# Reshaping an antibody interface against a NUDIX domain protein

The target was a NUDIX domain-containing protein from Hyphomicrobiales, and the sequence used may represent just one of its domains.

Target sequence: MSSPSPRPRLGVSVVIRRDEMVLLVQRGKPPYLGLWAFPGGGVEYGEALAVAAAREVREETGLTVDIGAVIDHAEILPGHESAGVGGHYVLVVFAARPTGGDLAAGDDAADARWFSAADLRSLEMTRDTNRILADLGMR

The binder was an antibody Fv made of a heavy chain (HC) and a light chain (LC), each numbered sequentially rather than by an antibody scheme.

Starting design: VH: QVQLVESGGGVVQPGGSLRLSCAASGFTFSKYDMHWVRQVPGKGLEWVAIILDDGDDTYYADSVQGRFTISRDNSKKTLFLRMNSLRAEDTAVYYCAKHEKKLLGADYWGQGTLVTVSS VL: DIQMTQSPSTLSASVGDRVTITCRASQGVGTVLAWYQQKPGKAPKLLIYKASNLHSGVPSRFSGSGSGTEFTLTITSLQPEDFATYYCQQILELFTFGQGTKVEIK

Folding the sequences together gives this model.
């Protein structure tokens, strides 16, 4: 009996805005270690997408949020990334509004910060984070 | 208080195999990603591999991909490196190191264990 | 792969000197760069993280600066215990070390 074929991993990312700033986390582990990206992570079996989004934001940033609409998606294909990571990921991207909590980087993040559009110009971020921010008029 | 102690180094023939161990103490081992880094005597540092805290996600330098396997046993607080198809250029001191996510760096290192690949 | 090039390879200086070591990345790494100190026969020690932050217990005479592709480690008043080899490391795309800079005390 052969091993099962690998499958794409499902995840969520959350665009959280306050005033003219957006919340990003610095990734603490591969893939894209050290790059800035939207908070997010894997969807657990039996977990609704919006529930996963709120959970990941709380785990990574300490914030509570109202999850809004799906505004985009991202596909990360194996072997196409400069970070040397061969994973396959599909991310559903939500908009959200902060409702509480104190910002603190969670266990899997190296940092978490609010960024203005000016701050973003020199920031090393994932390709999809950069694209989504450009589509939102912040790049 | 953090200690990392490598063992299992020695002399081995080309094409042979060897398994290194790294015993960890003084921190919650299962919380941290772990590296192997090597250094040819008198030369610079070369990263070899990382294993994430869950034990499932691993990444390797191109020079060792397919020949080396990093693994861990969180219950025994031990990191491993199984080295197969060894070559002369694998001769080095091998260090284990603790990855600190908040710093994006290896904050604690072991003393190293020497692996010599020669006829 | 992102390659890291350090200069100089060897540097001789006297106690009290200001010493500067340079590290250049083949591609931009933002501030995702670490510096390590290694004394002969010992394991490396983390010195600077995220380009400019001193690790716990590192004397204030050490400083790091730079972003993107160019980084500098500075020792403002060299002490006898600073005799060592220094390595930069990028961690943005896996983990690549520079070739090292040996600092020799005259």
């Amino acid at each position: 009996m052969s091993s099962p074929s690998p499958r794409p991993r499902l995840g969520v990312s959350v665009v959280i805005r306050r005033d003219e700033m957006v919340l990003l986390v610095q990734r603490g582990k591969p893939p894209y270690l050290g790059l800035w990206a939207f908070p997010g992570g894997g969807v657990e079996y039996g977990e609704a997408l919006a529930v996963a989004a709120a959970r990941e934001v709380r785990e990574e940033t300490g914030l509570t949020v109202d999850i809004g609409a799906v505004i985009d998606h991202a596909e990360i294909l194996p072997g196409h990334e400069s970070a040397g990571v061969g994973g396959h990921y599909v991310l559903v991207v939500f908009a959200a509004r902060p409702t509480g909590g104190d910002l603190a980087a969670g266990d899997d993040a190296a940092d978490a910060r609010w960024f203005s559009a000016a701050d973003l110009r020199s920031l090393e971020m994932t390709r999809d984070t950069n694209r989504i921010l450009a589509d939102l008029g912040m790049r | 208080q953090v200690q990392l102690v490598e063992s299992g180094g020695g002399v081995v023939q080309p094409g042979g195999s060897l398994r290194l161990s790294c015993a960890a103490s003084g921190f919650t081992f299962s919380k941290y990603d772990m590296h192997w880094v090597r250094q040819v005597p008198g030369k610079g540092l070369e990263w070899v591999a990382i294993i994430l805290d869950d034990g499932d996600d691993t990444y390797y330098a191109d020079s060792v991909q397919g020949r080396f396997t990093i693994s861990r046993d969180n219950s025994k607080k031990t990191l491993f490196l199984r080295m197969n198809s060894l070559r002369a250029e694998d001769t080095a001191v091998y260090y284990c190191a603790k990855h600190e996510k908040k710093l994006l760096g290896a904050d604690y290192w072991g003393q190293g264990t020497l692996v010599t690949v020669s006829s | 792969d992102i390659q890291m090039t350090q200069s100089p390879s060897t540097l001789s200086a006297s106690v009290g000197d200001r010493v500067t070591i340079t590290c250049r990345a083949s591609q931009g790494v933002g501030t995702v760069l670490a510096w390590y100190q290694q004394k002969p026969g010992k394991a490396p020690k983390l010195l600077i993280y995220k380009a400019s932050n001193l690790h716990s217990g590192v004397p204030s005479r050490f400083s790091g600066s730079g972003s993107g592709t160019e980084f500098t480690l500075t020792i403002t008043s060299l002490q006898p215990e600073d005799f060592a080899t220094y390595y930069c490391q990028q961690i943005l795309e896996l983990f690549t070390f520079g070739q090292g800079t040996k600092v020799e005390i005259k």

The site centred on the target's Q26 to L35 stretch, flanked by G106 to A110 and the loop carrying S82 and A83. All structures and binding outcomes here were predicted by a model, and experiments might disagree. Each step was compared with the reference, meaning the best design up to that point. Residues without an HC or LC label belong to the target.

## Step 1: LC L92V and F95M

Together, LC L92V and F95M were predicted to be tolerated, and the reference was kept. In CDR-L3, LC V92 preserved the leucine's contact with L35 and added a backbone hydrogen bond to Y32. LC M95 only grazed L33, which the phenylalanine had rested against, and LC K50 lost its hydrogen bond to the A110 backbone. Gains and losses may have cancelled.

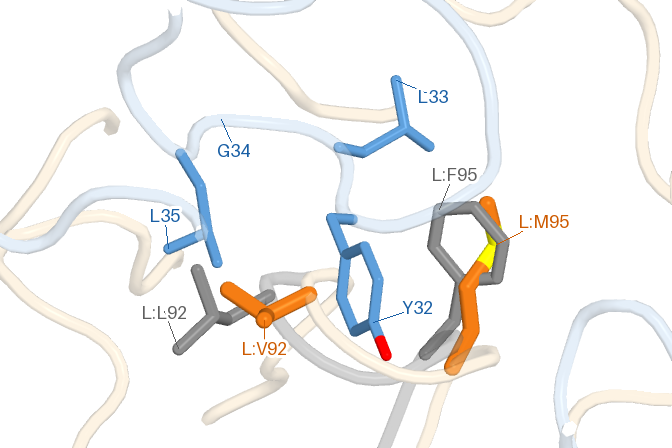
LC L92V and F95M near target Y32, L33, G34 and L35, with old side chains in gray, new ones in orange and target residues in blue. Here and below, any dashes link polar atoms that lie close in one sampled model; some don't hold up in repeat predictions, and the text doesn't count them.

## Step 2: HC Y59E and LC L92F

Combining HC Y59E with LC L92F was expected to hurt, so neither was adopted. HC Y59 in CDR-H2 had lain against P30, and LC L92 against L35. The variant could not be placed reliably on the target, leaving its contacts unknown. Glutamate lacks the flat ring that suits proline, and phenylalanine is bulkier than leucine, but either could have been responsible.

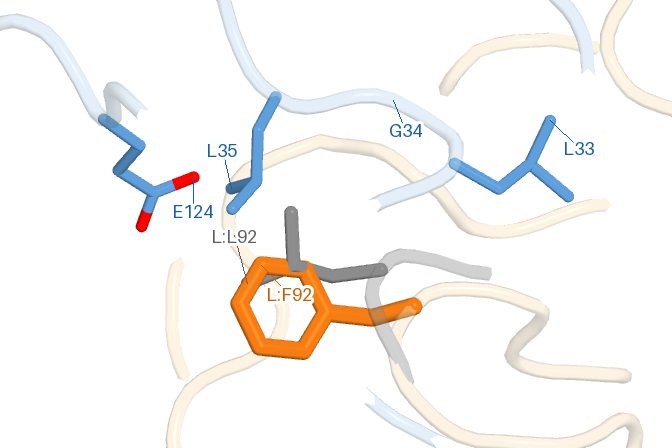
LC L92F beside target L33, G34, L35 and E124.

## Step 3: HC Y59F

With HC Y59F alone, the modelled interaction got weaker, and the tyrosine stayed. Phenylalanine retained the ring that had met P30, yet no dependable binding mode emerged. This suggested that the hydroxyl mattered, although the starting contacts did not show why.

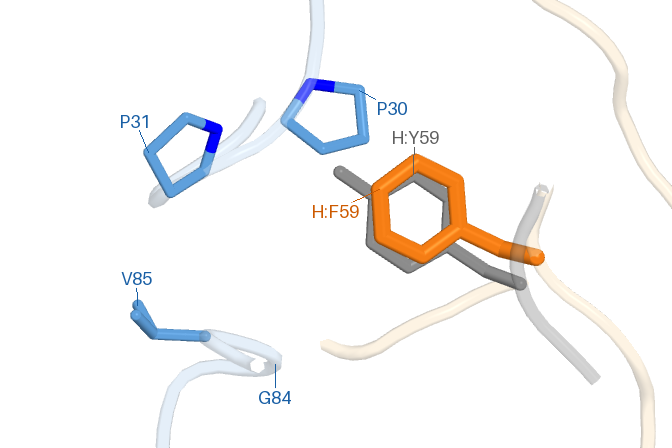
HC Y59F with target P30, P31, G84 and V85.

## Step 4: HC D56E and K101S

The pair HC D56E and K101S was predicted to stabilize the complex and became the reference. In CDR-H3, HC K101 had formed a salt bridge with D108 but also sat near the like charge of K29. The small, neutral serine still touched G28 and D108, and it hydrogen-bonded to the G28 backbone. In CDR-H2, HC E56 just reached R9, where the aspartate had made no stable contact.

Nearby, HC D33 gained a salt bridge with K29 and HC I50 met P30, while HC K102 lost its contacts with A109 and A110. Removing a positive charge plausibly let K29 pair with the antibody's acidic residues, although neither substitution was tested alone.

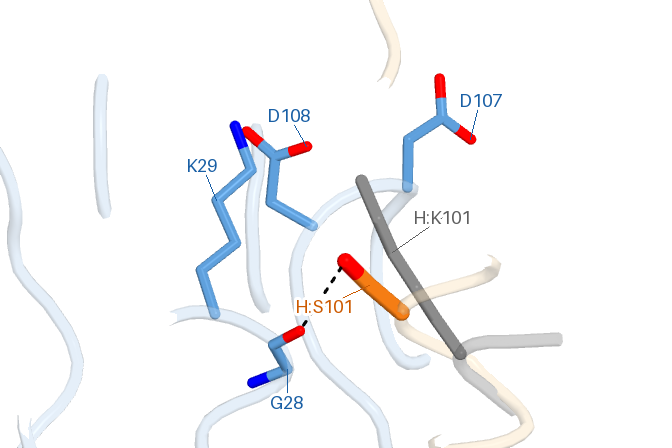
HC K101S among target G28, K29, D107 and D108.

## Step 5: HC D33Y and T58K

HC D33Y and T58K were jointly predicted to be damaging and were dropped. In CDR-H1, the tyrosine still touched K29 but could not replace the aspartate's salt bridge. HC K58 gave up the threonine's faint contact with V85 and G86. Also lost were the HC D53 salt bridge to K29, the HC D57 hydrogen bond to Y89 and the HC I50 contact with P30. A new hydrogen bond from LC K50 to Q26 apparently did not make up for them.

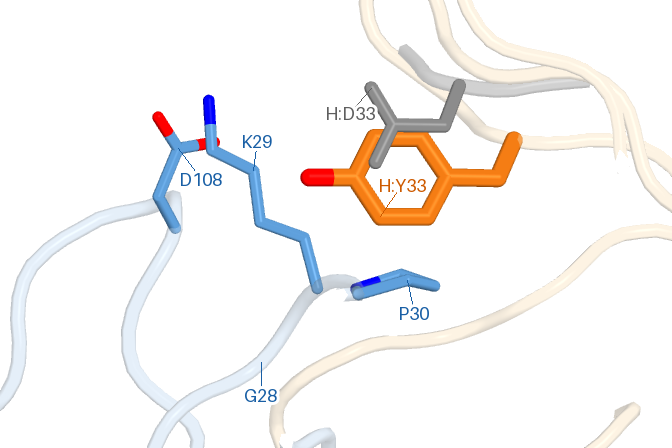
HC D33Y facing target G28, K29, P30 and D108.

## Step 6: LC I91L

LC I91L was expected to help, and it was carried forward. The contacts did not explain the gain: this CDR-L3 leucine touched L33 more lightly than isoleucine had, and HC L104 lost contact with G34. Moving the side chain's branch away from the backbone might have eased the loop's fit, but that was conjecture.

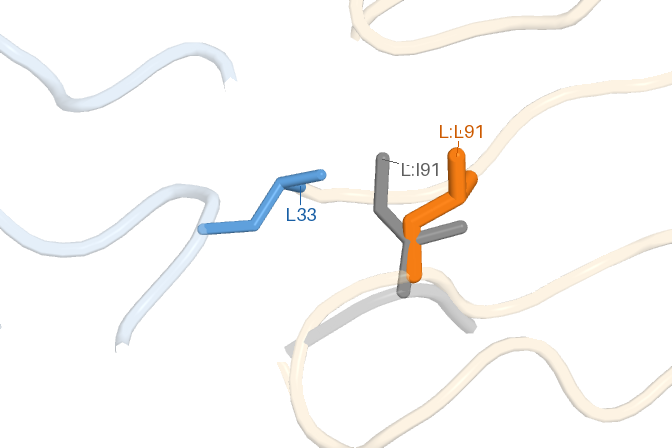
LC I91L next to target L33.

## Step 7: LC E93R

LC E93R made the modelled interaction stronger and joined the reference. By this stage the glutamate had no persistent target contact, and the arginine only brushed S82. The charge reversal may have suited a loop that also carried the acidic E81, though no salt bridge appeared to support that idea.

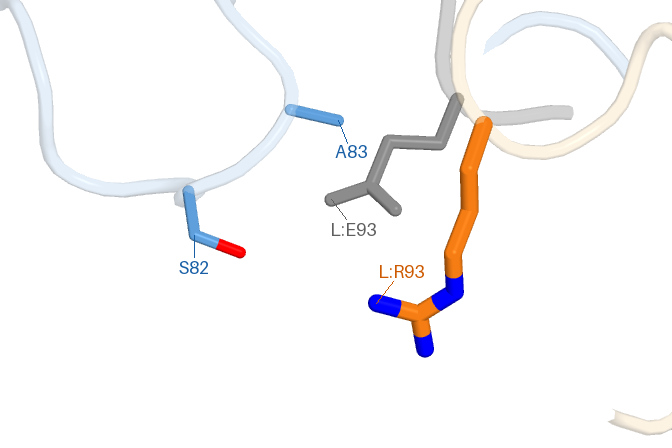
LC E93R near target S82 and A83.

## Step 8: HC D33Y

On its own, HC D33Y was predicted to destabilize the complex severely, and it was rejected. The tyrosine lay against K29 and P30 and hydrogen-bonded to the G28 backbone, and the antibody shifted, picking up contacts such as HC Y59 with P31. However, K29 lost its salt bridges to both HC D33 and D53. The hydrogen bonds from HC D57 to Y89 and from HC H99 to the G28 backbone also disappeared. The added packing seemed a poor trade for this polar network.

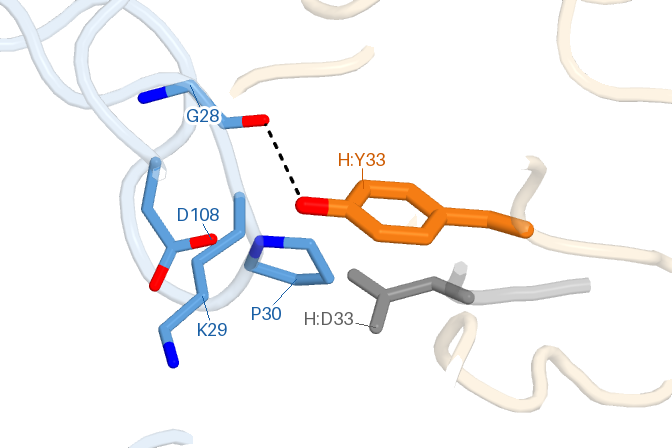
HC D33Y alongside target G28, K29, P30 and D108.

## Step 9: HC L104A and LC L91R

Pairing HC L104A with LC L91R was expected to hurt badly, so both leucines remained. HC L104 in CDR-H3 had nestled against G28, L33 and A110, whereas alanine made no lasting contact. LC R91 skimmed L33 as the leucine had, but placed a charge beside that nonpolar side chain. Lost packing and an ill-suited charge could both have contributed.

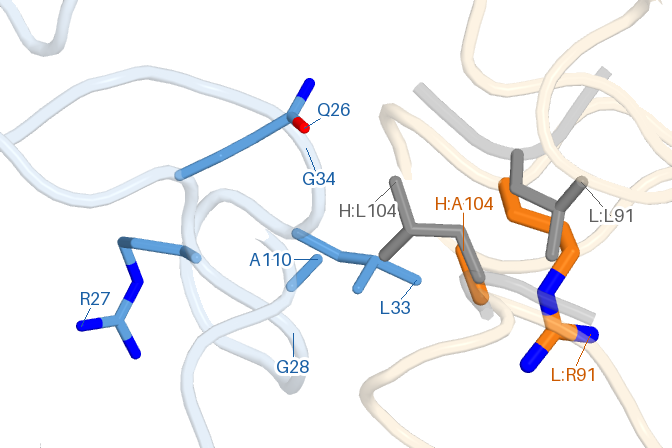
HC L104A and LC L91R with target Q26, R27, G28, L33, G34 and A110.

## Step 10: HC L52I and L104D

HC L52I with L104D was predicted to be highly damaging, and the reference stood. No trustworthy arrangement was found for the complex. Aspartate would be costly to bury against G28, L33 and A110, making it the likelier culprit. Still, the altered branching at HC 52, where leucine had touched P30, could not be ruled out.

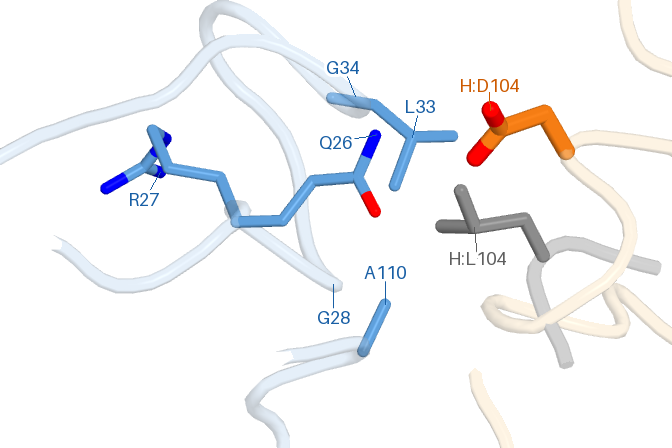
HC L104D amid target Q26, R27, G28, L33, G34 and A110.

## Step 11: HC D33Y and LC L92M

When HC D33Y was combined with LC L92M, the modelled interaction was essentially unchanged, and neither was kept. The antibody shifted again, HC Y33 settled against P30, and both K29 salt bridges were lost. LC M92 retained the leucine's contacts with G34 and L35, reached E124 and formed a backbone hydrogen bond with L33. Since HC D33Y alone had fared far worse against the same reference, the methionine appeared to compensate. Its effect without the tyrosine was not tested.

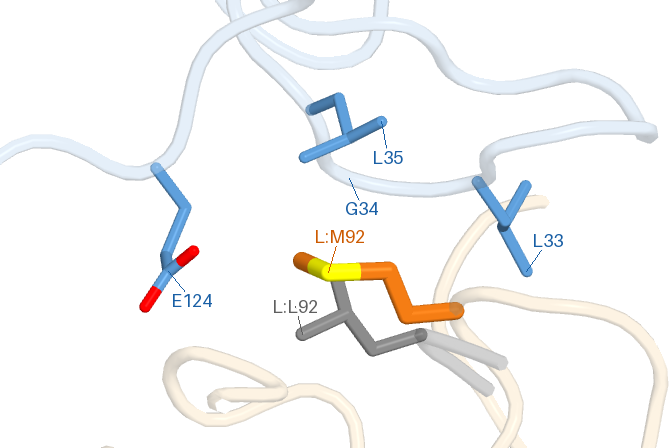
LC L92M with target L33, G34, L35 and E124.

## Step 12: LC R93L

LC R93L was predicted to destabilize the complex, so arginine was retained. Leucine lost the light touch on S82 and found no steady partner. So small a contact hardly explained the result, though a nonpolar side chain may have been poorly suited to this edge of the interface.

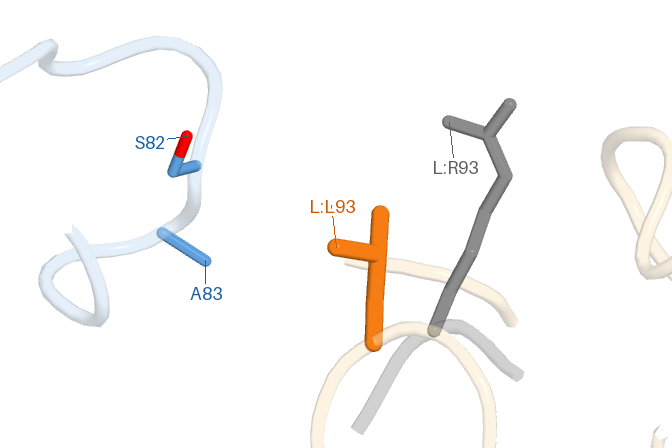
LC R93L close to target S82 and A83.

## Step 13: LC R93G and L94I

The combination of LC R93G and L94I was predicted to be tolerated, leaving the reference in place. Glycine gave up the touch on S82 but made a backbone hydrogen bond with L33. LC I94 leaned against S82 and A83, where leucine had lacked a stable contact, and HC W47 also met A83. Arginine thus seemed replaceable when other contacts made up the difference.

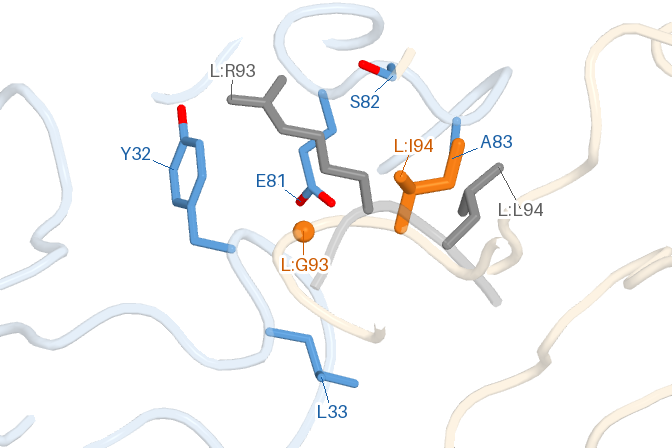
LC R93G and L94I with target Y32, L33, E81, S82 and A83.

## Step 14: HC L104M

HC L104M was predicted to be advantageous and became the reference. Methionine kept the leucine's contacts with G28, L33 and A110 and added one with Q26. Its longer, flexible, nonpolar side chain probably filled this patch more completely, consistent with the poor results for the variants carrying alanine or aspartate here.

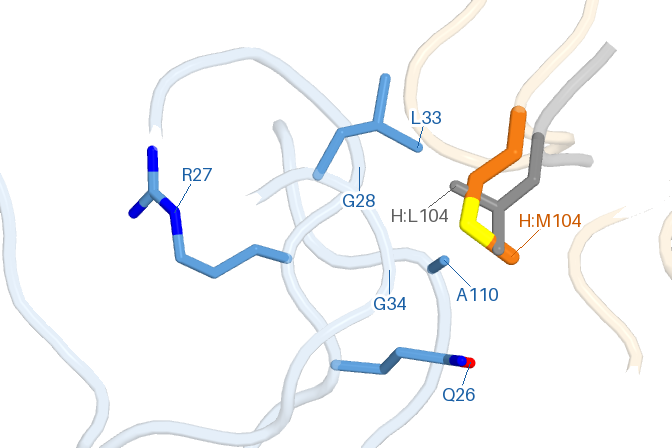
HC L104M against target Q26, R27, G28, L33, G34 and A110.

## What this target wants from a binder

The best design carried HC D56E, K101S and L104M with LC I91L and E93R. It was predicted to bind far better than the starting design, and its interface was modelled with confidence.

Final design: VH: QVQLVESGGGVVQPGGSLRLSCAASGFTFSKYDMHWVRQVPGKGLEWVAIILDDGEDTYYADSVQGRFTISRDNSKKTLFLRMNSLRAEDTAVYYCAKHESKLMGADYWGQGTLVTVSS VL: DIQMTQSPSTLSASVGDRVTITCRASQGVGTVLAWYQQKPGKAPKLLIYKASNLHSGVPSRFSGSGSGTEFTLTITSLQPEDFATYYCQQLLRLFTFGQGTKVEIK

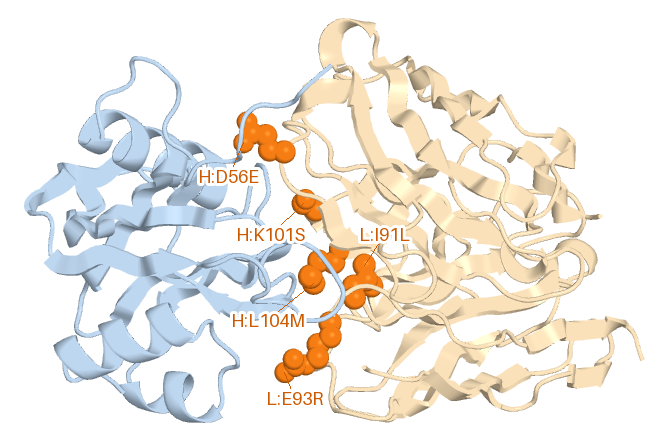
The final complex, with the target in pale blue, the binder in pale orange and side chains that differ from the start as orange spheres.

The predictions favored acidic partners for the target's basic residues: HC D33 and D53 for K29, and HC D54 and D57 for R9, with HC E56 alongside. They also favored a small polar residue at HC 101, which joined HC H99 in hydrogen bonding to the G28 backbone.

Nonpolar contacts completed the modelled interface. HC I50, L52 and Y59 surrounded P30, LC F95 met L33, and LC V32 and L92 covered G34. Methionine was preferred at HC 104, spanning Q26, G28, L33 and A110. Leucine at LC 91 and arginine at LC 93 were favored too, for reasons the contacts left unclear.

The predictions argued against replacing HC Y59, even with phenylalanine, against leucine at LC 93, and against tyrosine at HC 33, which at best broke even when paired with LC M92. A tiny or acidic residue at HC 104 and arginine at LC 91 also looked unfavorable, though these were tried only in combinations.